Researcher: The target is a bacterial toxin-antitoxin system protein of the TumE family: MLILKLLSDADFIVSYEVHDYRQWDRGFYYNIRIVFIDSSMLIAREYIDEPQRDYSFHWQNSDNKLLKRWDNAPHYRELMTFPYHMHMESWVIESMVVSLEDVLTQIEGILKDKKS

The starting antibody Fv, numbered sequentially along each chain, is: VH: DVQLQESGPSLVKPSQTLSLTCSVTGDSISNDDWSWIRKFPGNRLEYMGYVIYNRRVFYNPSLKSRISITRDTSKNQYYLDLNSVTTEDTATYYCANETTDYWGQGTLVTVSA VL: DIVLTQSPATLSVTPGNSVSLSCRASQSADFVLHWYQQKSHESPRLLIKFANQRQSGIPSRFSGSGSGTDFTLSINSVETEDFGMYFCQQRFRFVDTFGGGTKLEIK

Predicted complex (target, then binder):
């Protein structure tokens, strides 16, 4: 699986655990937990059944507090979490085109900025 | 600590709908992926289907349109409906968590006239 | 569908001896092959994930190997608590499928 090679090659990733992975002719589904060098964690889920694509990338610190989330679910119905929805138009656009590789690149940048 | 418990009838008549409930404790069902598996007499296991975090469902093609898996997050339960049952649907039915791979205790359902 | 063939169907062993259980796939399951143990009147218990990743709480005498179409579960120095049914499951291509099982019994 190409995504596992990506995770294994990254120097800012300590470990990963595949909770679920399945594929079929028109797509796949995975649920992977990724631990970074600062002990933060990304819960990564992606569903593809062409042309449909859903994803949820949930980044949290070692105390399980949310740091950042990228997803393409309709968030305007989740009013009880509205503080992190203050830029809903920006999040909707970002959510529809964001890949796991994009998310990992952003996290890598944030982690390495703390060393400067 | 996630726990799963199957419940429902132990006897169902042919042509009826088999309806089972999985009650989940220790985690919210909206945060995870949940499956149904059955074990026939003679120790053959069959994966029936599962529902993932965003409510999408995946069904075994051999069950085609007979199967339905739904969930109720307010009760922290998910459900199996199997329509038009025959004696060949007699099996022990398990619910399972896809993340931890823990299974419920199983419930034997007999389909008999 | 990927058909999993487990062999032998029954394996009789004296406690203390080592055994190997086979699971062969009709087409590649890559490394996405899991092993379960099921004792009488119990639910299946996951032993090995992704061919060789032993789960937390599983004794070190259990190990898994293989990829593609040929997979093996090894039990070094079988203990009396190990007797029961063993199943393989592939999750590489939906629908998930299980092998027919190997019964491990006392000789």
């Amino acid at each position: 699986m190409l995504i596992l090679k990506l995770l294994s090659d990254a120097d800012f990733i300590v470990s990963y655990e595949v909770h679920d992975y399945r594929q079929w002719d028109r797509g796949f589904y995975y649920n992977i937990r990724i631990v970074f060098i600062d002990s933060s964690m990304l819960i990564a889920r992606e569903y593809i059944d062409e042309p449909q694509r859903d994803y949820s990338f949930h980044w949290q610190n070692s105390d399980n507090k949310l740091l950042k989330r990228w997803d393409n679910a309709p968030h305007y119905r989740e009013l009880m979490t509205f503080p992190y929805h203050m830029h809903m138009e920006s999040w909707v656009i970002e959510s529809m085109v964001v890949s796991l590789e994009d998310v990992l690149t952003q996290i890598e940048g944030i982690l390495k900025d703390k060393k400067s | 600590d996630v726990q799963l418990q199957e419940s429902g009838p132990s006897l169902v008549k042919p042509s009826q709908t088999l309806s089972l409930t999985c009650s989940v404790t220790g985690d919210s069902i909206s945060n995870d992926d949940w499956s149904w598996i059955r074990k026939f007499p003679g120790n053959r296991l069959e994966y029936m289907g599962y529902v993932i975090y965003n409510r999408r469902v995946f069904y075994n093609p051999s069950l085609k349109s007979r199967i339905s898996i739904t969930r109720d997050t307010s009760k922290n339960q998910y459900y199996l409906d199997l329509n038009s049952v025959t004696t060949e649907d007699t099996a022990t039915y398990y619910c399972a968590n896809e993340t931890t791979d823990y299974w419920g205790q199983g419930t034997l359902v007999t389909v008999s006239a | 569908d990927i058909v999993l063939t487990q062999s032998p169907a029954t394996l009789s062993v004296t406690p203390g001896n080592s055994v190997s259980l086979s699971c062969r796939a009709s087409q590649s399951a890559d490394f996405v092959l899991h092993w379960y143990q099921q004792k009488s009147h119990e639910s299946p218990r996951l032993l090995i994930k992704f061919a060789n990743q032993r789960q937390s709480g599983i004794p070190s005498r259990f190990s898994g190997s293989g990829s593609g179409t040929d997979f093996t579960l090894s039990i070094n120095s079988v203990e009396t608590e190990d007797f029961g049914m063993y199943f393989c499951q592939q999750r590489f291509r939906f629908v998930d499928t299980f092998g027919g099982g190997t019964k491990l019994e006392i000789k």

Modeller: All structures and binding outcomes here are computed predictions, not measurements.

Researcher: With target residues unprefixed, H:Tyr50 hydrogen-bonds to Arg22 and touches Tyr29, H:Tyr53 rests against Tyr29, Arg45 and Ser56, and L:Arg91 salt-bridges Asp20. Predict how H:Tyr50→His, H:Tyr53→Glu and L:Arg91→His together affect complex formation.

Modeller: It is predicted to be disfavoured. No reliable binding arrangement emerges, so contacts cannot explain why.

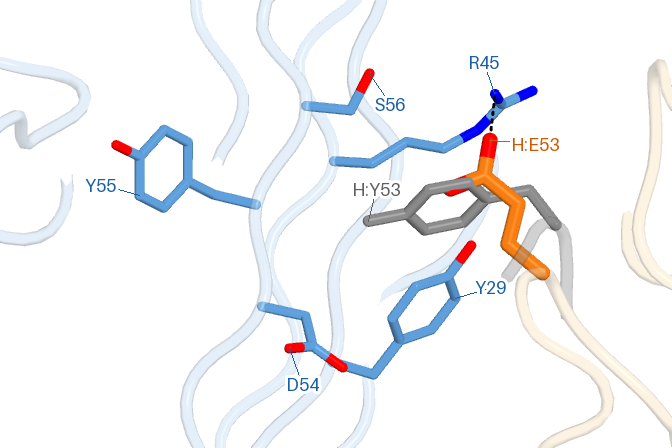
H:Tyr53→Glu near Tyr29, Arg45 and Ser56, with the old side chain gray, the new one orange and target residues blue. In every panel, a dashed line is a polar contact in that particular model; a bond that most other predictions lack is treated as absent in the text.

Researcher: L:Phe92 touches Gln23, and their backbones hydrogen-bond. Does L:Phe92→Met, with H:Tyr50→Trp and H:Tyr53→Asp in CDR-H2, push affinity up or down?

Modeller: Down, in the prediction. The antibody cannot be placed confidently, and no single change can be blamed.

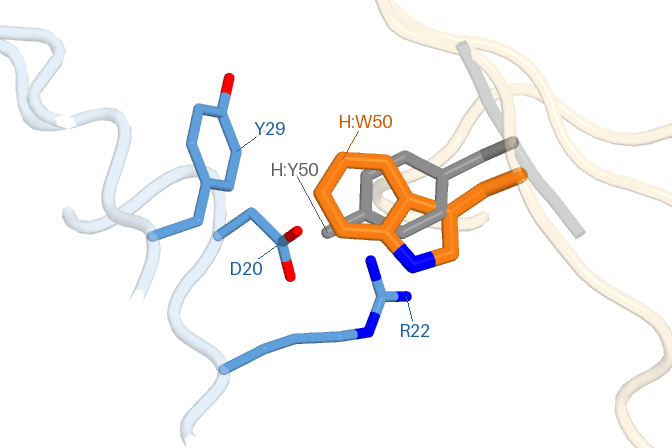
H:Tyr50→Trp beside Asp20, Arg22 and Tyr29.

Researcher: H:Asp33 hydrogen-bonds to Tyr29 near the like-charged Asp20, and H:Thr99 touches His19. Is the variant with H:Asp33→Asn, H:Tyr53→Ala and H:Thr99→Gln the better binder?

Modeller: No, predicted worse, again with uncertain placement. Every trial so far removes H:Tyr53, which suggests its ring matters without isolating it.

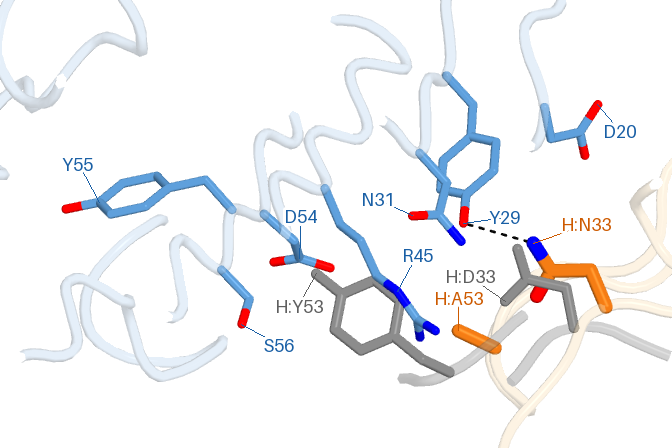
H:Asp33→Asn and H:Tyr53→Ala with Asp20, Tyr29 and Arg45.

Researcher: H:Ile52 in CDR-H2 lies against Tyr29 and Tyr47. Any binding penalty from H:Ile52→Thr?

Modeller: Yes, a large predicted penalty, with no dependable structure. Threonine is probably too small and polar to replace isoleucine against two aromatic rings.

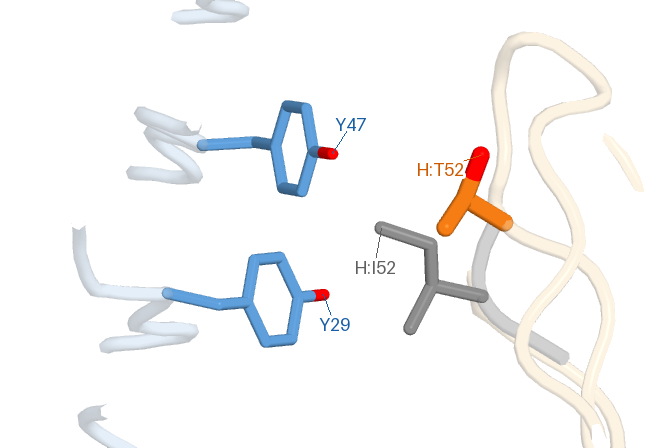
H:Ile52→Thr beside Tyr29 and Tyr47.

Researcher: L:Arg93 in CDR-L3 touches Trp24 and salt-bridges Asp25. Is L:Arg93→Tyr harmful or helpful to the complex?

Modeller: Neither; it is predicted to be roughly neutral, so the starting design remains the current lead. Tyrosine contacts Gln23 and Trp24 and hydrogen-bonds to Asp25, perhaps offsetting the salt bridges lost here and at L:Arg91.

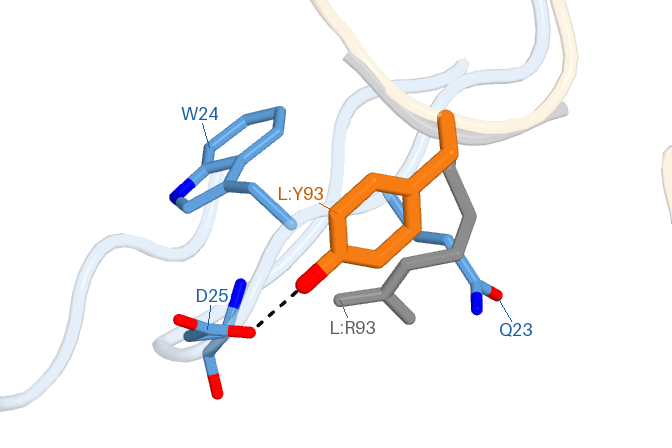
L:Arg93→Tyr with Gln23, Trp24 and Asp25.

Researcher: H:Arg56 in CDR-H2 lies along Tyr47 and Gln52 and salt-bridges Asp54. Briefly: H:Arg56→Gly and binding?

Modeller: It impairs predicted binding and leaves the placement unresolved. Glycine offers no side chain for those contacts and may loosen the loop.

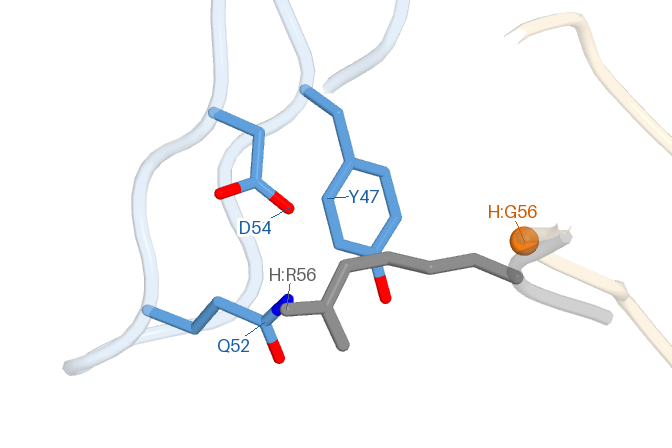
H:Arg56→Gly near Tyr47, Gln52 and Asp54.

Researcher: At that same arginine, predict the effect of H:Arg56→His on complex formation.

Modeller: It is predicted to be strongly favoured, and this becomes the current lead. Histidine sits against Tyr47 and hydrogen-bonds to it, while H:Asp32 gains a hydrogen bond to His19. Taken with the glycine result, this suggests that fitting Tyr47 matters more than pairing charges with Asp54.

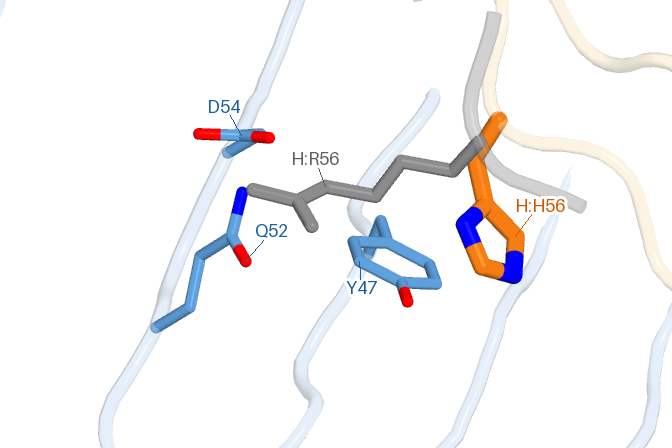
H:Arg56→His near Tyr47, Gln52 and Asp54.

Researcher: Now the H:Ser30 backbone hydrogen-bonds to Arg45, H:Tyr53 also bonds to the Tyr55 backbone, and L:Phe92 touches Gln23. Do H:Ser30→Asp, H:Tyr53→Leu and L:Phe92→Leu together move affinity up or down?

Modeller: Down, as modelled. H:Asp30 and L:Leu92 keep those contacts, but the antibody shifts. H:Leu53 reaches Tyr47 while losing Tyr29 and the Tyr55 hydrogen bond. Tyrosine's ring and hydroxyl may be missed, though the changes are not separated.

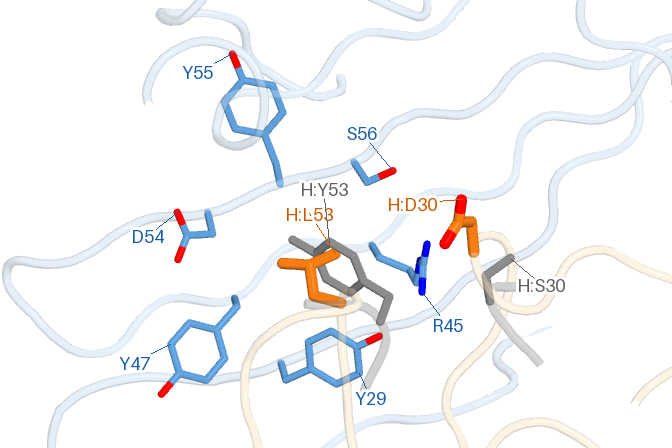
H:Tyr53→Leu and H:Ser30→Asp with Tyr29, Arg45, Tyr47 and Tyr55.

Researcher: H:Asp32 in CDR-H1 salt-bridges Arg33 and hydrogen-bonds to the target's His19 and Asn31. Framework L:Lys49 bonds to the Val18 backbone, and L:Arg91 pairs with Asp20. Do H:Asp32→Tyr, L:Lys49→Tyr and L:Arg91→Glu make a better binder?

Modeller: No, predicted far worse, with no trustworthy arrangement. Removing two salt bridges and putting an acid near Asp20 are plausible causes.

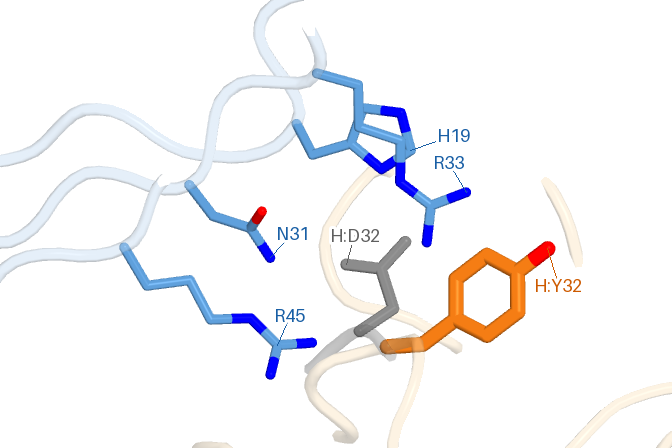
H:Asp32→Tyr among the target's His19, Asn31 and Arg33.

Researcher: In CDR-H3, H:Thr99 hydrogen-bonds to the His19 backbone and H:Thr100 touches that residue; L:Phe92 meets Gln23. Any penalty from H:Thr99→Asp, H:Thr100→Asn and L:Phe92→Tyr?

Modeller: Yes, a large one is predicted. H:Asp99 bonds to His19 but sits near Glu17, where repulsion is likely. The other two new residues make no lasting contact, and H:Asp32 loses its hydrogen bonds to His19 and Asn31.

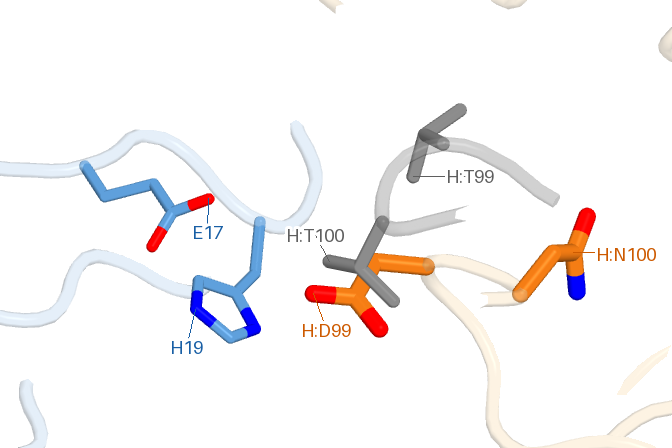
H:Thr99→Asp and H:Thr100→Asn beside Glu17 and His19.

Researcher: Returning to the aspartate that links His19, Asn31 and Arg33, is H:Asp32→Leu alone harmful or helpful?

Modeller: Harmful, by prediction. Leucine only grazes Arg33 and Arg45. This polar patch seems to prefer a small acid that accepts hydrogen bonds, which also fits the trial with tyrosine here.

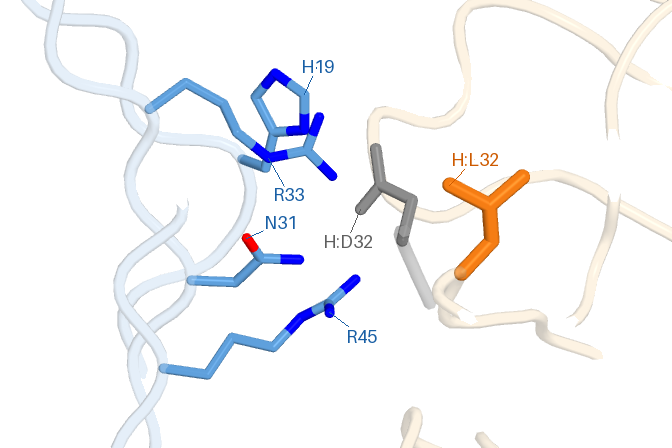
H:Asp32→Leu among the target's His19, Asn31, Arg33 and Arg45.

Researcher: L:Arg91, L:Arg93 and L:Asp96 salt-bridge Asp20, Asp25 and Arg22, respectively. Briefly: L:Arg91→His, L:Arg93→His plus L:Asp96→Glu, and binding?

Modeller: They greatly impair predicted binding. Glutamate keeps the Arg22 bridge, but L:His91 merely brushes the target and L:His93 has no stable contact. Mostly neutral histidines probably replace the arginines poorly. Since L:Arg93→Tyr is tolerated in the starting design despite losing both bridges, those losses may not be the whole explanation.

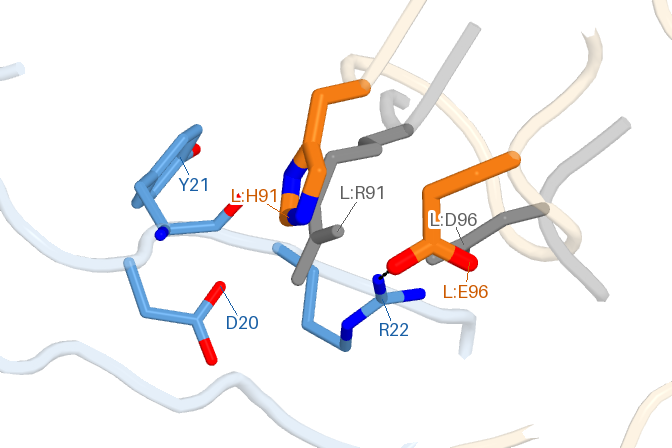
L:Arg91→His and L:Asp96→Glu with Asp20, Tyr21 and Arg22.

Researcher: The H:Ser30 backbone bonds to Arg45, L:Val32 skims Tyr21, and L:Phe94 hardly reaches Arg22 and Gln23. Predict complex formation with H:Ser30→Asp, L:Val32→Asn and L:Phe94→Asn.

Modeller: It is predicted to be favoured, and all three join the current lead. L:Asn32 hydrogen-bonds to the Tyr21 backbone, L:Asn94 rests on Trp24, and H:Asp30 keeps the backbone bond. Elsewhere, H:Asp27 gains a salt bridge to Arg33. Firmer light-chain contacts may explain the gain, but no change earns individual credit.

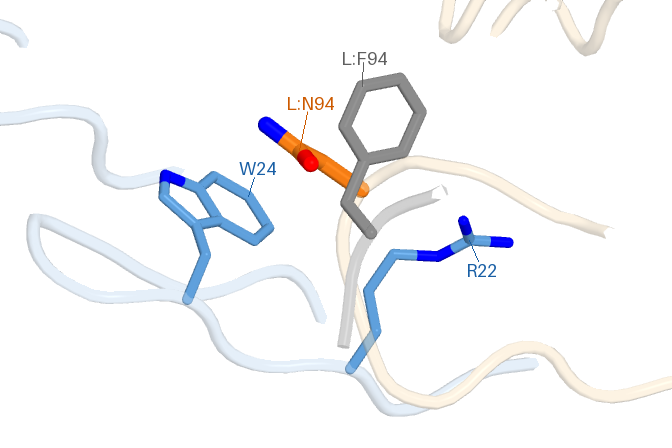
L:Phe94→Asn beside Arg22 and Trp24.

Researcher: With L:Asn32 in CDR-L1 bonded to the Tyr21 backbone, does L:Asn32→Phe push affinity up or down?

Modeller: Sharply down, in the prediction. Phenylalanine contacts Tyr21 and Gln23, but the hydrogen bond disappears, as does the H:Asp27 salt bridge. Like valine, its side chain cannot bond to backbone, and extra bulk apparently does not compensate.

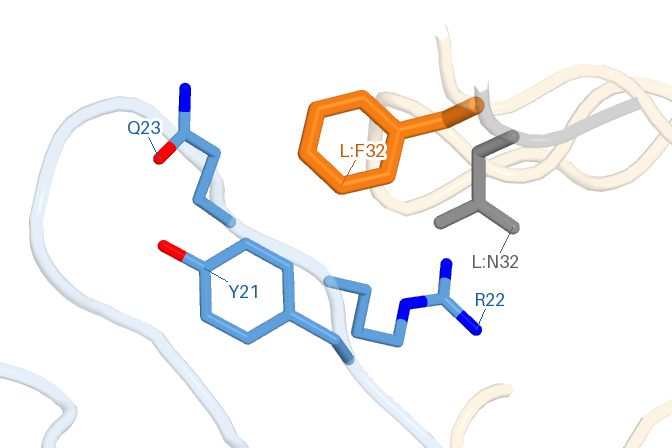
L:Asn32→Phe with Tyr21, Arg22 and Gln23.

Researcher: H:Phe58 in CDR-H2 nestles among Arg22, Trp24, Tyr29 and Tyr47. Is the H:Phe58→Gln variant the better binder?

Modeller: No, predicted far worse. Glutamine makes only glancing contact with Trp24 and Tyr47. A flexible amide probably cannot fill this aromatic cluster as a ring does.

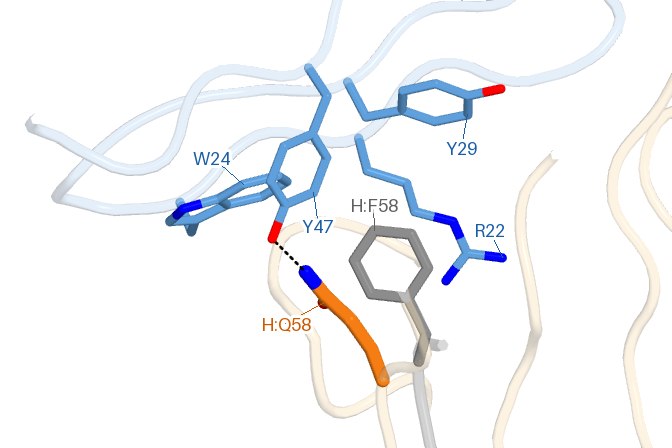
H:Phe58→Gln among Arg22, Trp24, Tyr29 and Tyr47.

Researcher: Which design is best overall?

Modeller: The one carrying H:Ser30→Asp, H:Arg56→His, L:Val32→Asn and L:Phe94→Asn, predicted to bind far better than the start, with a confidently modelled interface: VH: DVQLQESGPSLVKPSQTLSLTCSVTGDSIDNDDWSWIRKFPGNRLEYMGYVIYNRHVFYNPSLKSRISITRDTSKNQYYLDLNSVTTEDTATYYCANETTDYWGQGTLVTVSA VL: DIVLTQSPATLSVTPGNSVSLSCRASQSADFNLHWYQQKSHESPRLLIKFANQRQSGIPSRFSGSGSGTDFTLSINSVETEDFGMYFCQQRFRNVDTFGGGTKLEIK

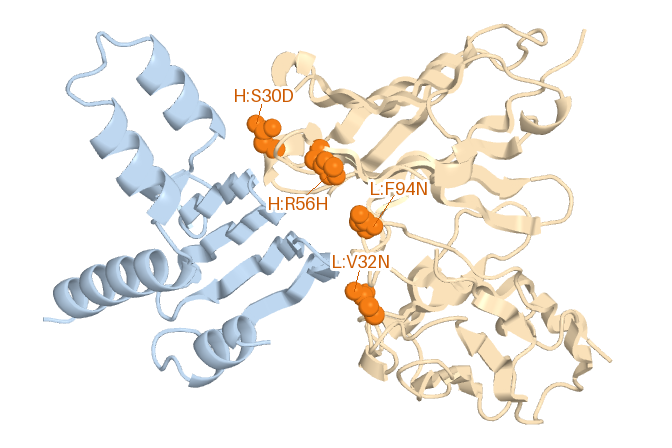
The whole final complex, with the target pale blue, the binder pale orange and side chains that differ from the start as orange spheres.

Researcher: What does this target want from a binder?

Modeller: The predictions favour a CDR-H2 that fits closely against Tyr29 and Tyr47 on the target's strands. Single changes support hydrophobic H:Ile52, aromatic H:Phe58 and hydrogen-bonding H:His56. H:Tyr50 and H:Tyr53 also look worth keeping, though that evidence comes from combined changes.

Around this core, they favour matched polar groups: a small acid at H:Asp32 for His19 and Arg33, and an amide at L:Asn32 for the Tyr21 backbone. Less certainly, they favour L:Arg91 opposite Asp20, an acid at L:Asp96 opposite Arg22, and the CDR-H3 threonines beside His19. L:Arg93 can accommodate tyrosine.

They disfavour making the core's hydrophobic residues polar, removing the side chain at H:56, replacing H:Asp32 or L:Asn32 with hydrophobic groups and, tentatively, placing an acid near Glu17.